# Mutating a minibinder against a Flammeovirga START domain-containing protein

The starting design was a helical minibinder of 80 residues that sat with its second and third helices against a START domain-containing protein from Flammeovirga. All structures and binding outcomes described here are computational estimates, and none was measured.

Target sequence (possibly a single domain of the protein): MKNIFTSLLLILLLSNKLLAQEWDIDKTENGSITVKSRVFNQENDGKKSQIVQYEASTIADVDISQLLKVIKDASKHKYFSEDTEESKKLRDLPNGEWLVYYLVDAPFPIPNNDLIVKMSMIEGVDEVSLYGTAVPDMYKMEDVKRMTYYNISYEIKKIEDGKSELITKVSMTPVTKAPDFLVKTWLPDGPSDIVKNIIIEAKKVNLD

Starting binder sequence: RLELIKEFIAELIERVKGNPELGEVLAGFYEYVDELDEDDDEDFDIIEFAFEKFLEMFKDDLSPEEIEKIRSSFEEALNA

The predicted pose of the binder on its target:
Amino acid sequence: MKNIFTSLLLILLLSNKLLAQEWDIDKTENGSITVKSRVFNQENDGKKSQIVQYEASTIADVDISQLLKVIKDASKHKYFSEDTEESKKLRDLPNGEWLVYYLVDAPFPIPNNDLIVKMSMIEGVDEVSLYGTAVPDMYKMEDVKRMTYYNISYEIKKIEDGKSELITKVSMTPVTKAPDFLVKTWLPDGPSDIVKNIIIEAKKVNLD
Amino acid sequence: RLELIKEFIAELIERVKGNPELGEVLAGFYEYVDELDEDDDEDFDIIEFAFEKFLEMFKDDLSPEEIEKIRSSFEEALNA
Repeated sequence: MKNIFTSLLLILLLSNKLLAQEWDIDKTENGSITVKSRVFNQENDGKKSQIVQYEASTIADVDISQLLKVIKDASKHKYFSEDTEESKKLRDLPNGEWLVYYLVDAPFPIPNNDLIVKMSMIEGVDEVSLYGTAVPDMYKMEDVKRMTYYNISYEIKKIEDGKSELITKVSMTPVTKAPDFLVKTWLPDGPSDIVKNIIIEAKKVNLD
Repeated sequence: RLELIKEFIAELIERVKGNPELGEVLAGFYEYVDELDEDDDEDFDIIEFAFEKFLEMFKDDLSPEEIEKIRSSFEEALNA
């Protein structure tokens, strides 16, 4: 019995060491938005990468259709993503996927950068999920740094008529590594503002 | 030049060893600088910006006299 507990404790300590990246959980906008976030460094095959992850969620007085119209229209993304100078659909792909281009005019000292995202969608009765992953080779190089690791999801659920839940999740490596504490200064307000602005844009969509 | 910045951060860690939150941030800052491969102007822009944000974040944990000494030491390391 004691040897089993000692072994389990050592396993838990090793697991905690390997999983030392705890989530910070914040509530913003008077508690209406929840942001979970973490910043950590991960080594794969001798390469170290800075990983930024967040999940931002809210329930808002909008229909699924209003949220979907904003999130599926790449040209609207610059109105909710900070410092995005250009956001556009490049083309449709087979299987109902599509490519989106983002050009970021980043504040000093972050270099300007761009991102190519392959989007897909799964549409249910009272739920829609959109997924995006970076596909840096599917568009010509521009005269900026290109982000190579970026994953996003938007999960939209009907709560009741005129009320929906939005959950957005991101995992990314910034184009330029910075000390973790500096990256953390963007959290939780960065993701919180994105979600807030998605809701603002969705409310502009007329229900027909 | 990166080596002098690392020495500056290590010295700063010793000055603030009574504050574990400051020590943890500075240890992460040290590791960031230690992992840089080359003297690149872009990297030094990030180092300078990060240093100023560090001072801003911890201004209430440091006296004005400590802040000025730290700032002078950083500028000396940066410009060597």

The site centred on a target loop running from Thr176 to Pro179 and on Phe181 and Leu182 in the helix that follows. Binder residues Val25, Phe29, Ala50, Phe54 and Met57 surrounded target Phe181, while binder Tyr32 lay along the loop and binder Lys53 met target Leu182. On helix 3 of the binder, Glu42, Asp45, Ile46 and Phe49 reached another target loop, which carries Phe108, Pro109 and Pro111. Salt bridges joined binder Glu35 to target Lys48 and Lys177, and binder Glu42 to target Lys145.

## 1. Tyr32→Ala

With Tyr32→Ala in helix 2, predicted affinity was far lower than for the starting design. The tyrosine had rested against target Lys177, Ala178 and Pro179 and hydrogen-bonded to the Lys177 backbone. The alanine variant could not be placed reliably on the target, probably because a methyl group supplies neither the ring's broad surface nor its hydroxyl. The mutation was dropped.

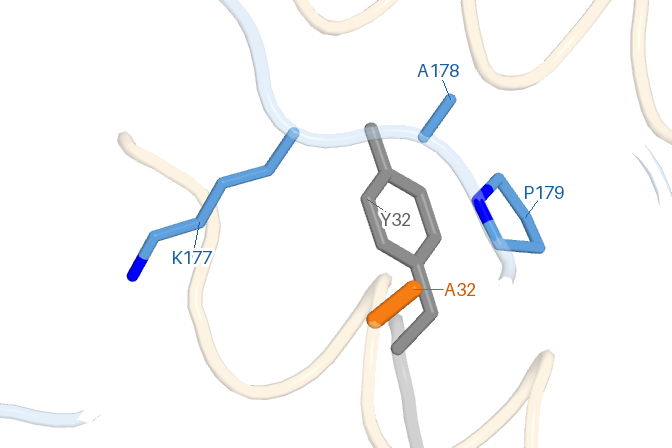
Tyr32→Ala beside target Lys177, Ala178 and Pro179, with the old side chain in gray, the new one in orange and target residues in blue. In every panel, a dashed line is a polar contact in that particular model; some don't hold up in repeat predictions, and the text doesn't count them.

## 2. Tyr32→Met

Tyr32→Met was computed to be strongly unfavorable and was discarded. Methionine still touched target Lys177, Ala178 and Pro179, but the backbone hydrogen bond was gone. A new salt bridge between binder Glu31 and target Lys48 did not compensate. This suggests that nonpolar contact alone is insufficient here, and that the hydroxyl, the rigid ring or both matter.

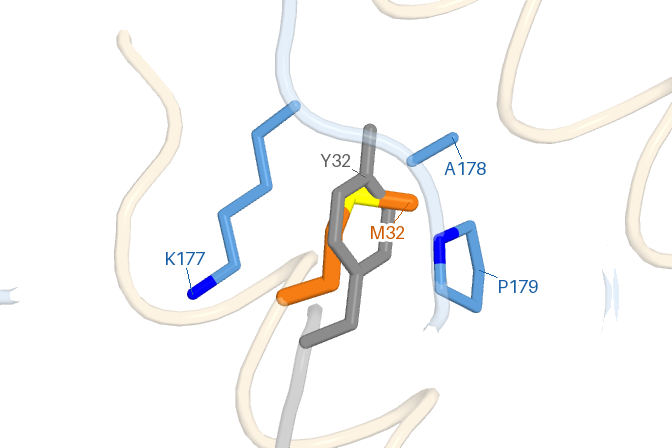
Tyr32→Met with target Lys177, Ala178 and Pro179.

## 3. Asp45→Met

Asp45→Met, in helix 3, left predicted affinity about the same. Both side chains leaned on target Phe108. Methionine is generally a good partner for an aromatic ring, but here it reached no additional target residue, and aspartate was retained.

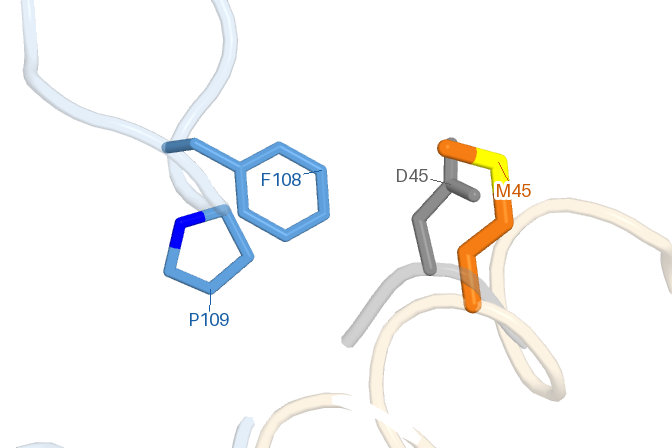
Asp45→Met near target Phe108 and Pro109.

## 4. Phe49→Tyr

The predicted effect of Phe49→Tyr was neutral. On helix 3, tyrosine preserved the phenylalanine's contacts with target Pro109 and Leu182 and also reached Phe108. The ring common to both residues may already provide what this nonpolar patch needs. Phe49 stayed.

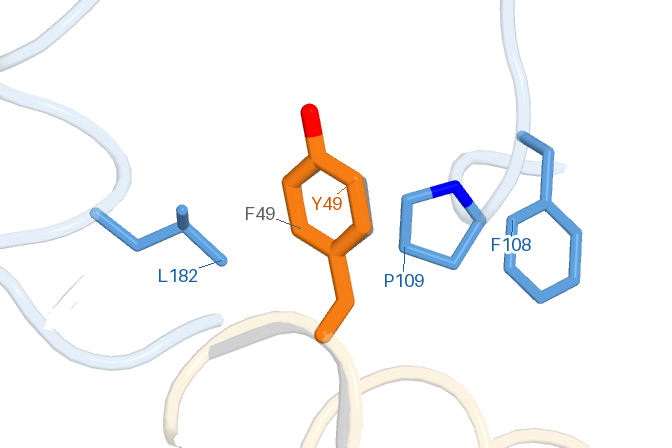
Phe49→Tyr among target Phe108, Pro109 and Leu182.

## 5. Ile9→Leu

Ile9→Leu was predicted to stabilize the complex, and this variant became the working design. Position 9 lies in helix 1, and neither residue made a consistent contact with the target, so the interface contacts do not explain the gain. Leucine generally suits a helix better than β-branched isoleucine and might have helped the binder's own fold, though that is conjecture.

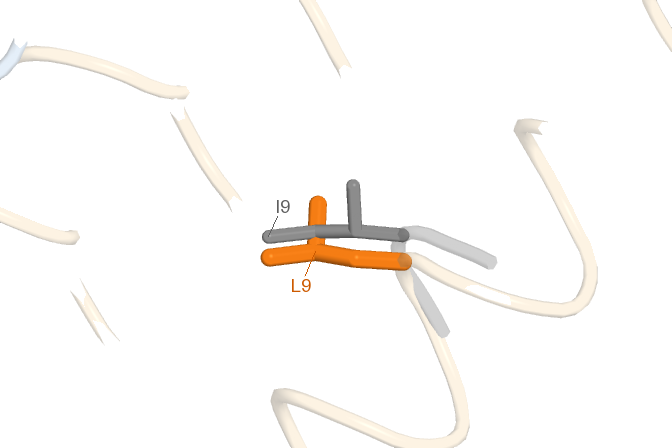
Ile9→Leu, with no target residue close enough to be drawn.

## 6. Ala50→Ser

Compared with the new working design, Ala50→Ser made little difference to predicted affinity and was not kept. The helix 3 alanine had touched target Pro179 and Phe181, whereas serine touched only Pro179. Serine is close to alanine in size, which may be why it was tolerated despite its polarity and the lost contact.

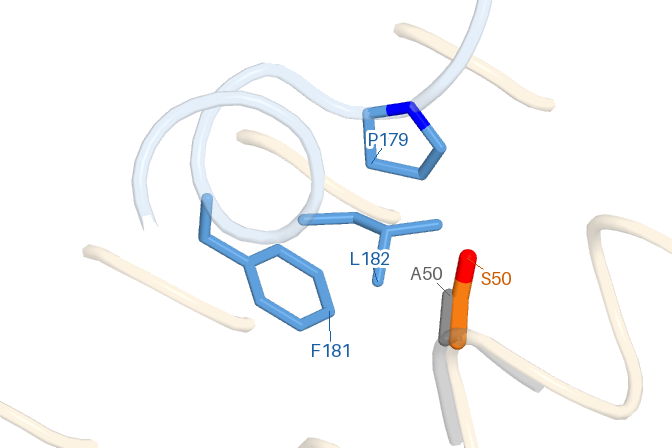
Ala50→Ser with target Pro179, Phe181 and Leu182.

## 7. Val25→Thr

Val25→Thr, in helix 2, was computed to be neither favorable nor unfavorable. Threonine met target Phe181 just as valine had. The two have nearly the same branched shape, and threonine's remaining methyl group probably sufficed against the ring. The working design kept valine.

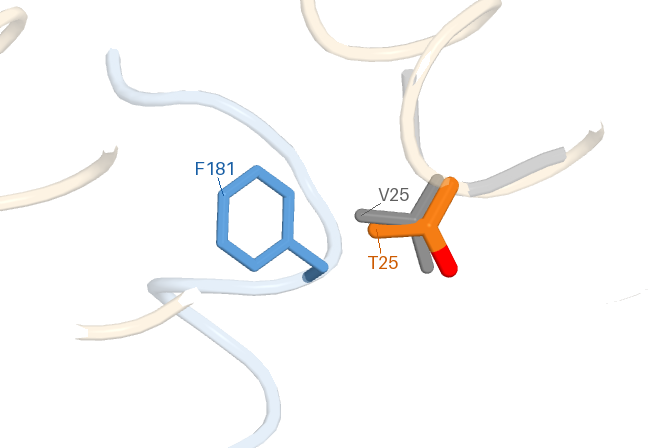
Val25→Thr next to target Phe181.

## 8. Ser63→Thr

Predicted affinity held level with Ser63→Thr, which was not carried forward. This residue sits in a binder loop and had no persistent contact with the target in either form, so the extra methyl group had no evident partner across the interface.

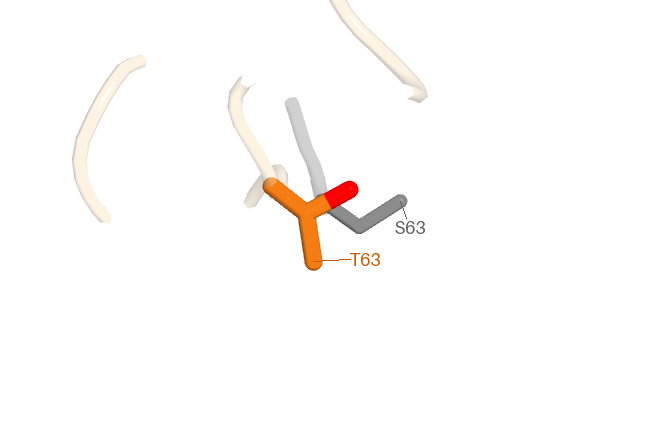
Ser63→Thr, with no target residue within drawing range.

## 9. Tyr32→Arg

Tyr32→Arg was predicted to destabilize the complex severely, and tyrosine was retained. Where the tyrosine had covered target Lys177 to Pro179 and bonded to the backbone, the arginine variant gave no dependable bound arrangement. Arginine is long and can donate hydrogen bonds, but it is also flexible and would bring a positive charge near target Lys177. Together with the alanine and methionine results, this suggests that the loop prefers tyrosine's combination of a flat ring and a well-placed donor.

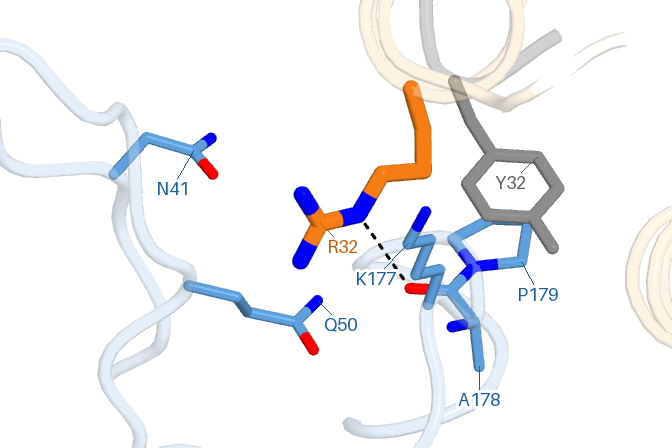
Tyr32→Arg with target Asn41, Gln50, Lys177, Ala178 and Pro179.

## 10. Ile46→Val

Ile46→Val had no appreciable predicted effect and was set aside. The shorter side chain on helix 3 lost touch with target Thr176 but stayed against Pro109 and Ala178. The reach to Thr176 therefore seemed to contribute little.

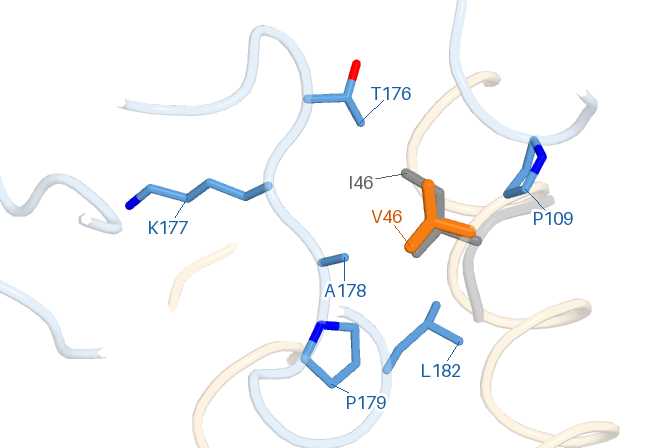
Ile46→Val amid target Pro109, Thr176 to Pro179, and Leu182.

## 11. Asp41→Glu

The Asp41→Glu variant roughly matched the working design in predicted affinity. The mutation lengthened an acidic side chain on helix 3 without altering its charge, and neither version steadily engaged the target. Asp41 remained.

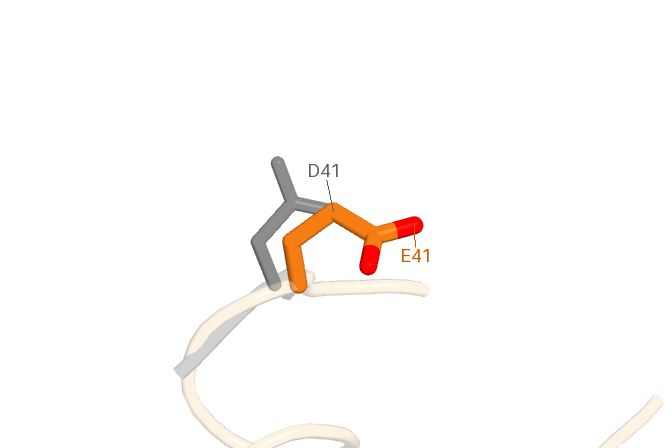
Asp41→Glu, with no target residue near enough to show.

## 12. Glu31→Asp

Glu31→Asp, in helix 2, was computed to be neutral and was not adopted. Neither acid held a lasting contact with the target. Elsewhere, binder Ile46 lost its contact with target Thr176, another sign that this contact may be dispensable.

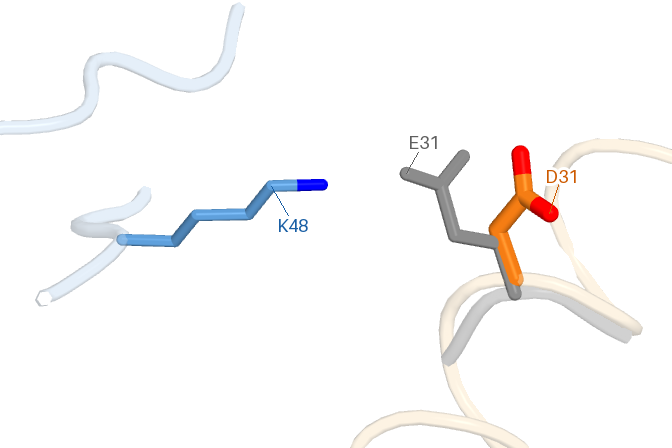
Glu31→Asp near target Lys48.

## 13. Lys53→Thr

Predicted affinity was higher with Lys53→Thr, which joined Leu9 in the working design. The helix 3 lysine had contacted only target Leu182, while threonine lay against both Leu182 and Phe181. A compact, uncharged side chain with a methyl group plausibly fits this hydrophobic surface better than a long, charged one. The variant did not separate the benefit of the new contact from that of removing the charge.

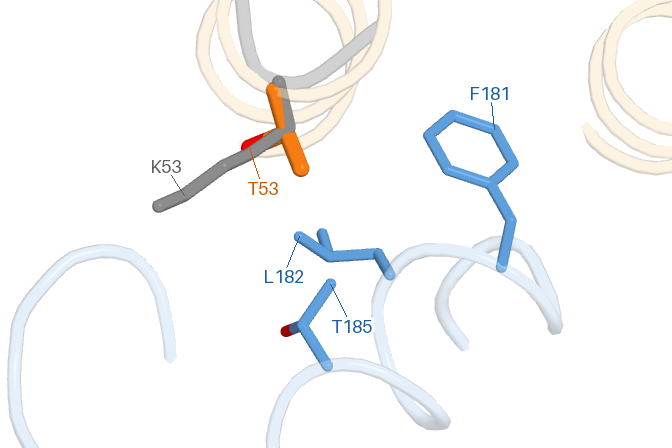
Lys53→Thr with target Phe181, Leu182 and Thr185.

## 14. Ala50→Val

Ala50→Val had a large negative predicted effect relative to the updated working design and was rejected. Valine itself still met target Pro179 and Phe181, but its neighbors lost contacts: binder Phe29 and Thr53 no longer touched target Phe181, and binder Ile46 no longer touched target Ala178. Since serine had been tolerated here, albeit before Thr53 was present, the likely cause was bulk. A branched side chain in this tight space may wedge the two surfaces apart.

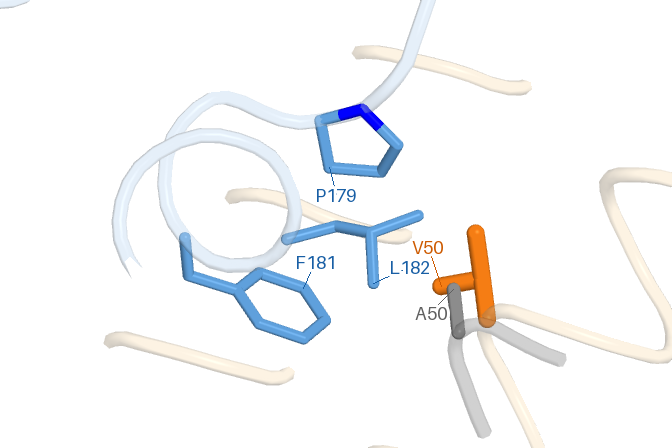
Ala50→Val with target Pro179, Phe181 and Leu182.

## 15. Val25→Thr

Val25→Thr, now made with Thr53 present, again left predicted affinity essentially unchanged. Either side chain rested on target Phe181, supporting the idea that shape matters more than strict hydrophobicity at this position. Valine was kept.

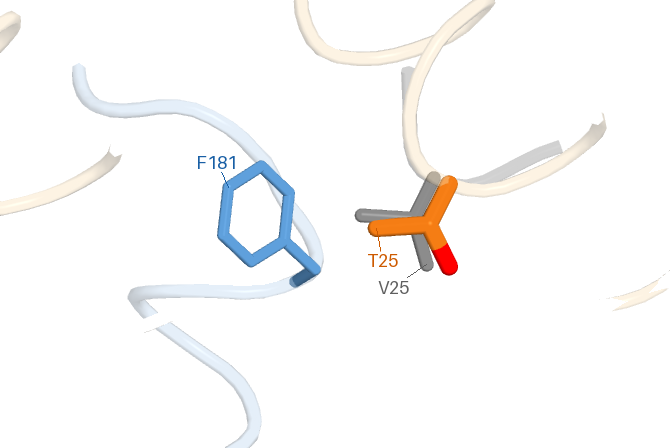
Val25→Thr alongside target Phe181.

## 16. Lys69→Glu

Lys69→Glu was predicted neither to stabilize nor to destabilize the complex, and it was left out. It reversed a charge on helix 4, where neither residue was in regular contact with the target. Although the site includes several target lysines, an added acid that paired with none of them brought no apparent benefit.

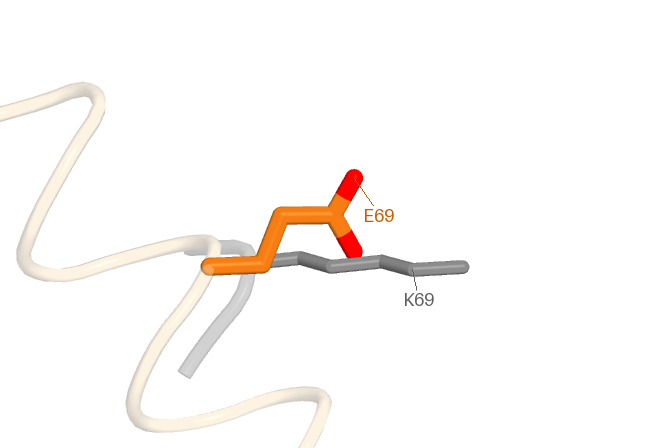
Lys69→Glu, with no target residue close enough to appear.

## The final design

The best design carried Ile9→Leu + Lys53→Thr. Its predicted affinity was higher than that of the starting design, and its interface was modelled with confidence.

Final binder sequence: RLELIKEFLAELIERVKGNPELGEVLAGFYEYVDELDEDDDEDFDIIEFAFETFLEMFKDDLSPEEIEKIRSSFEEALNA

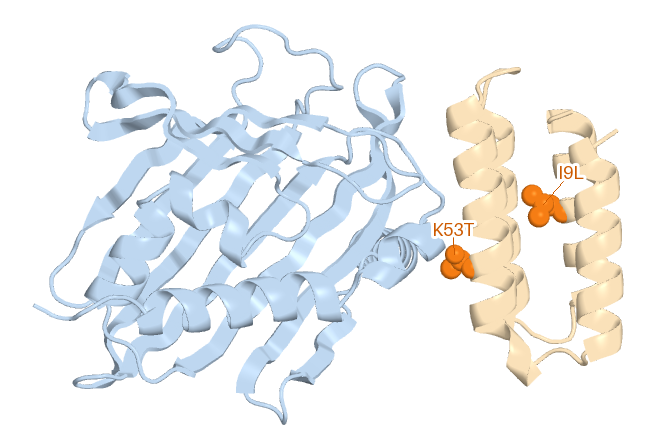
The whole final complex, with the target in pale blue, the binder in pale orange and the side chains from Ile9→Leu + Lys53→Thr as orange spheres.

## What this target wants from a binder

The predictions favored a largely nonpolar cradle for target Phe181, formed by binder Val25, Phe29, Ala50, Thr53, Phe54 and Met57. Within it, position 50 needed to stay small, as alanine or serine, position 53 did better with threonine than lysine, and position 25 accepted valine or threonine. Beside the cradle, tyrosine was strongly preferred at position 32, where it covered target Lys177 to Pro179 and hydrogen-bonded to the backbone.

Facing target Phe108 and Pro109, the binder had more freedom: aspartate or methionine at 45, isoleucine or valine at 46, and phenylalanine or tyrosine at 49. Binder Glu35 and Glu42 kept their salt bridges to target lysines but, like Phe29, Phe54 and Met57, were never mutated, so their importance is inferred from contacts alone. Away from the interface, leucine was favored at position 9, and the other mutations made no clear difference.

The predictions argued most strongly against replacing binder Tyr32 with a small or flexible side chain, and against adding branched bulk at position 50, even when that bulk was hydrophobic.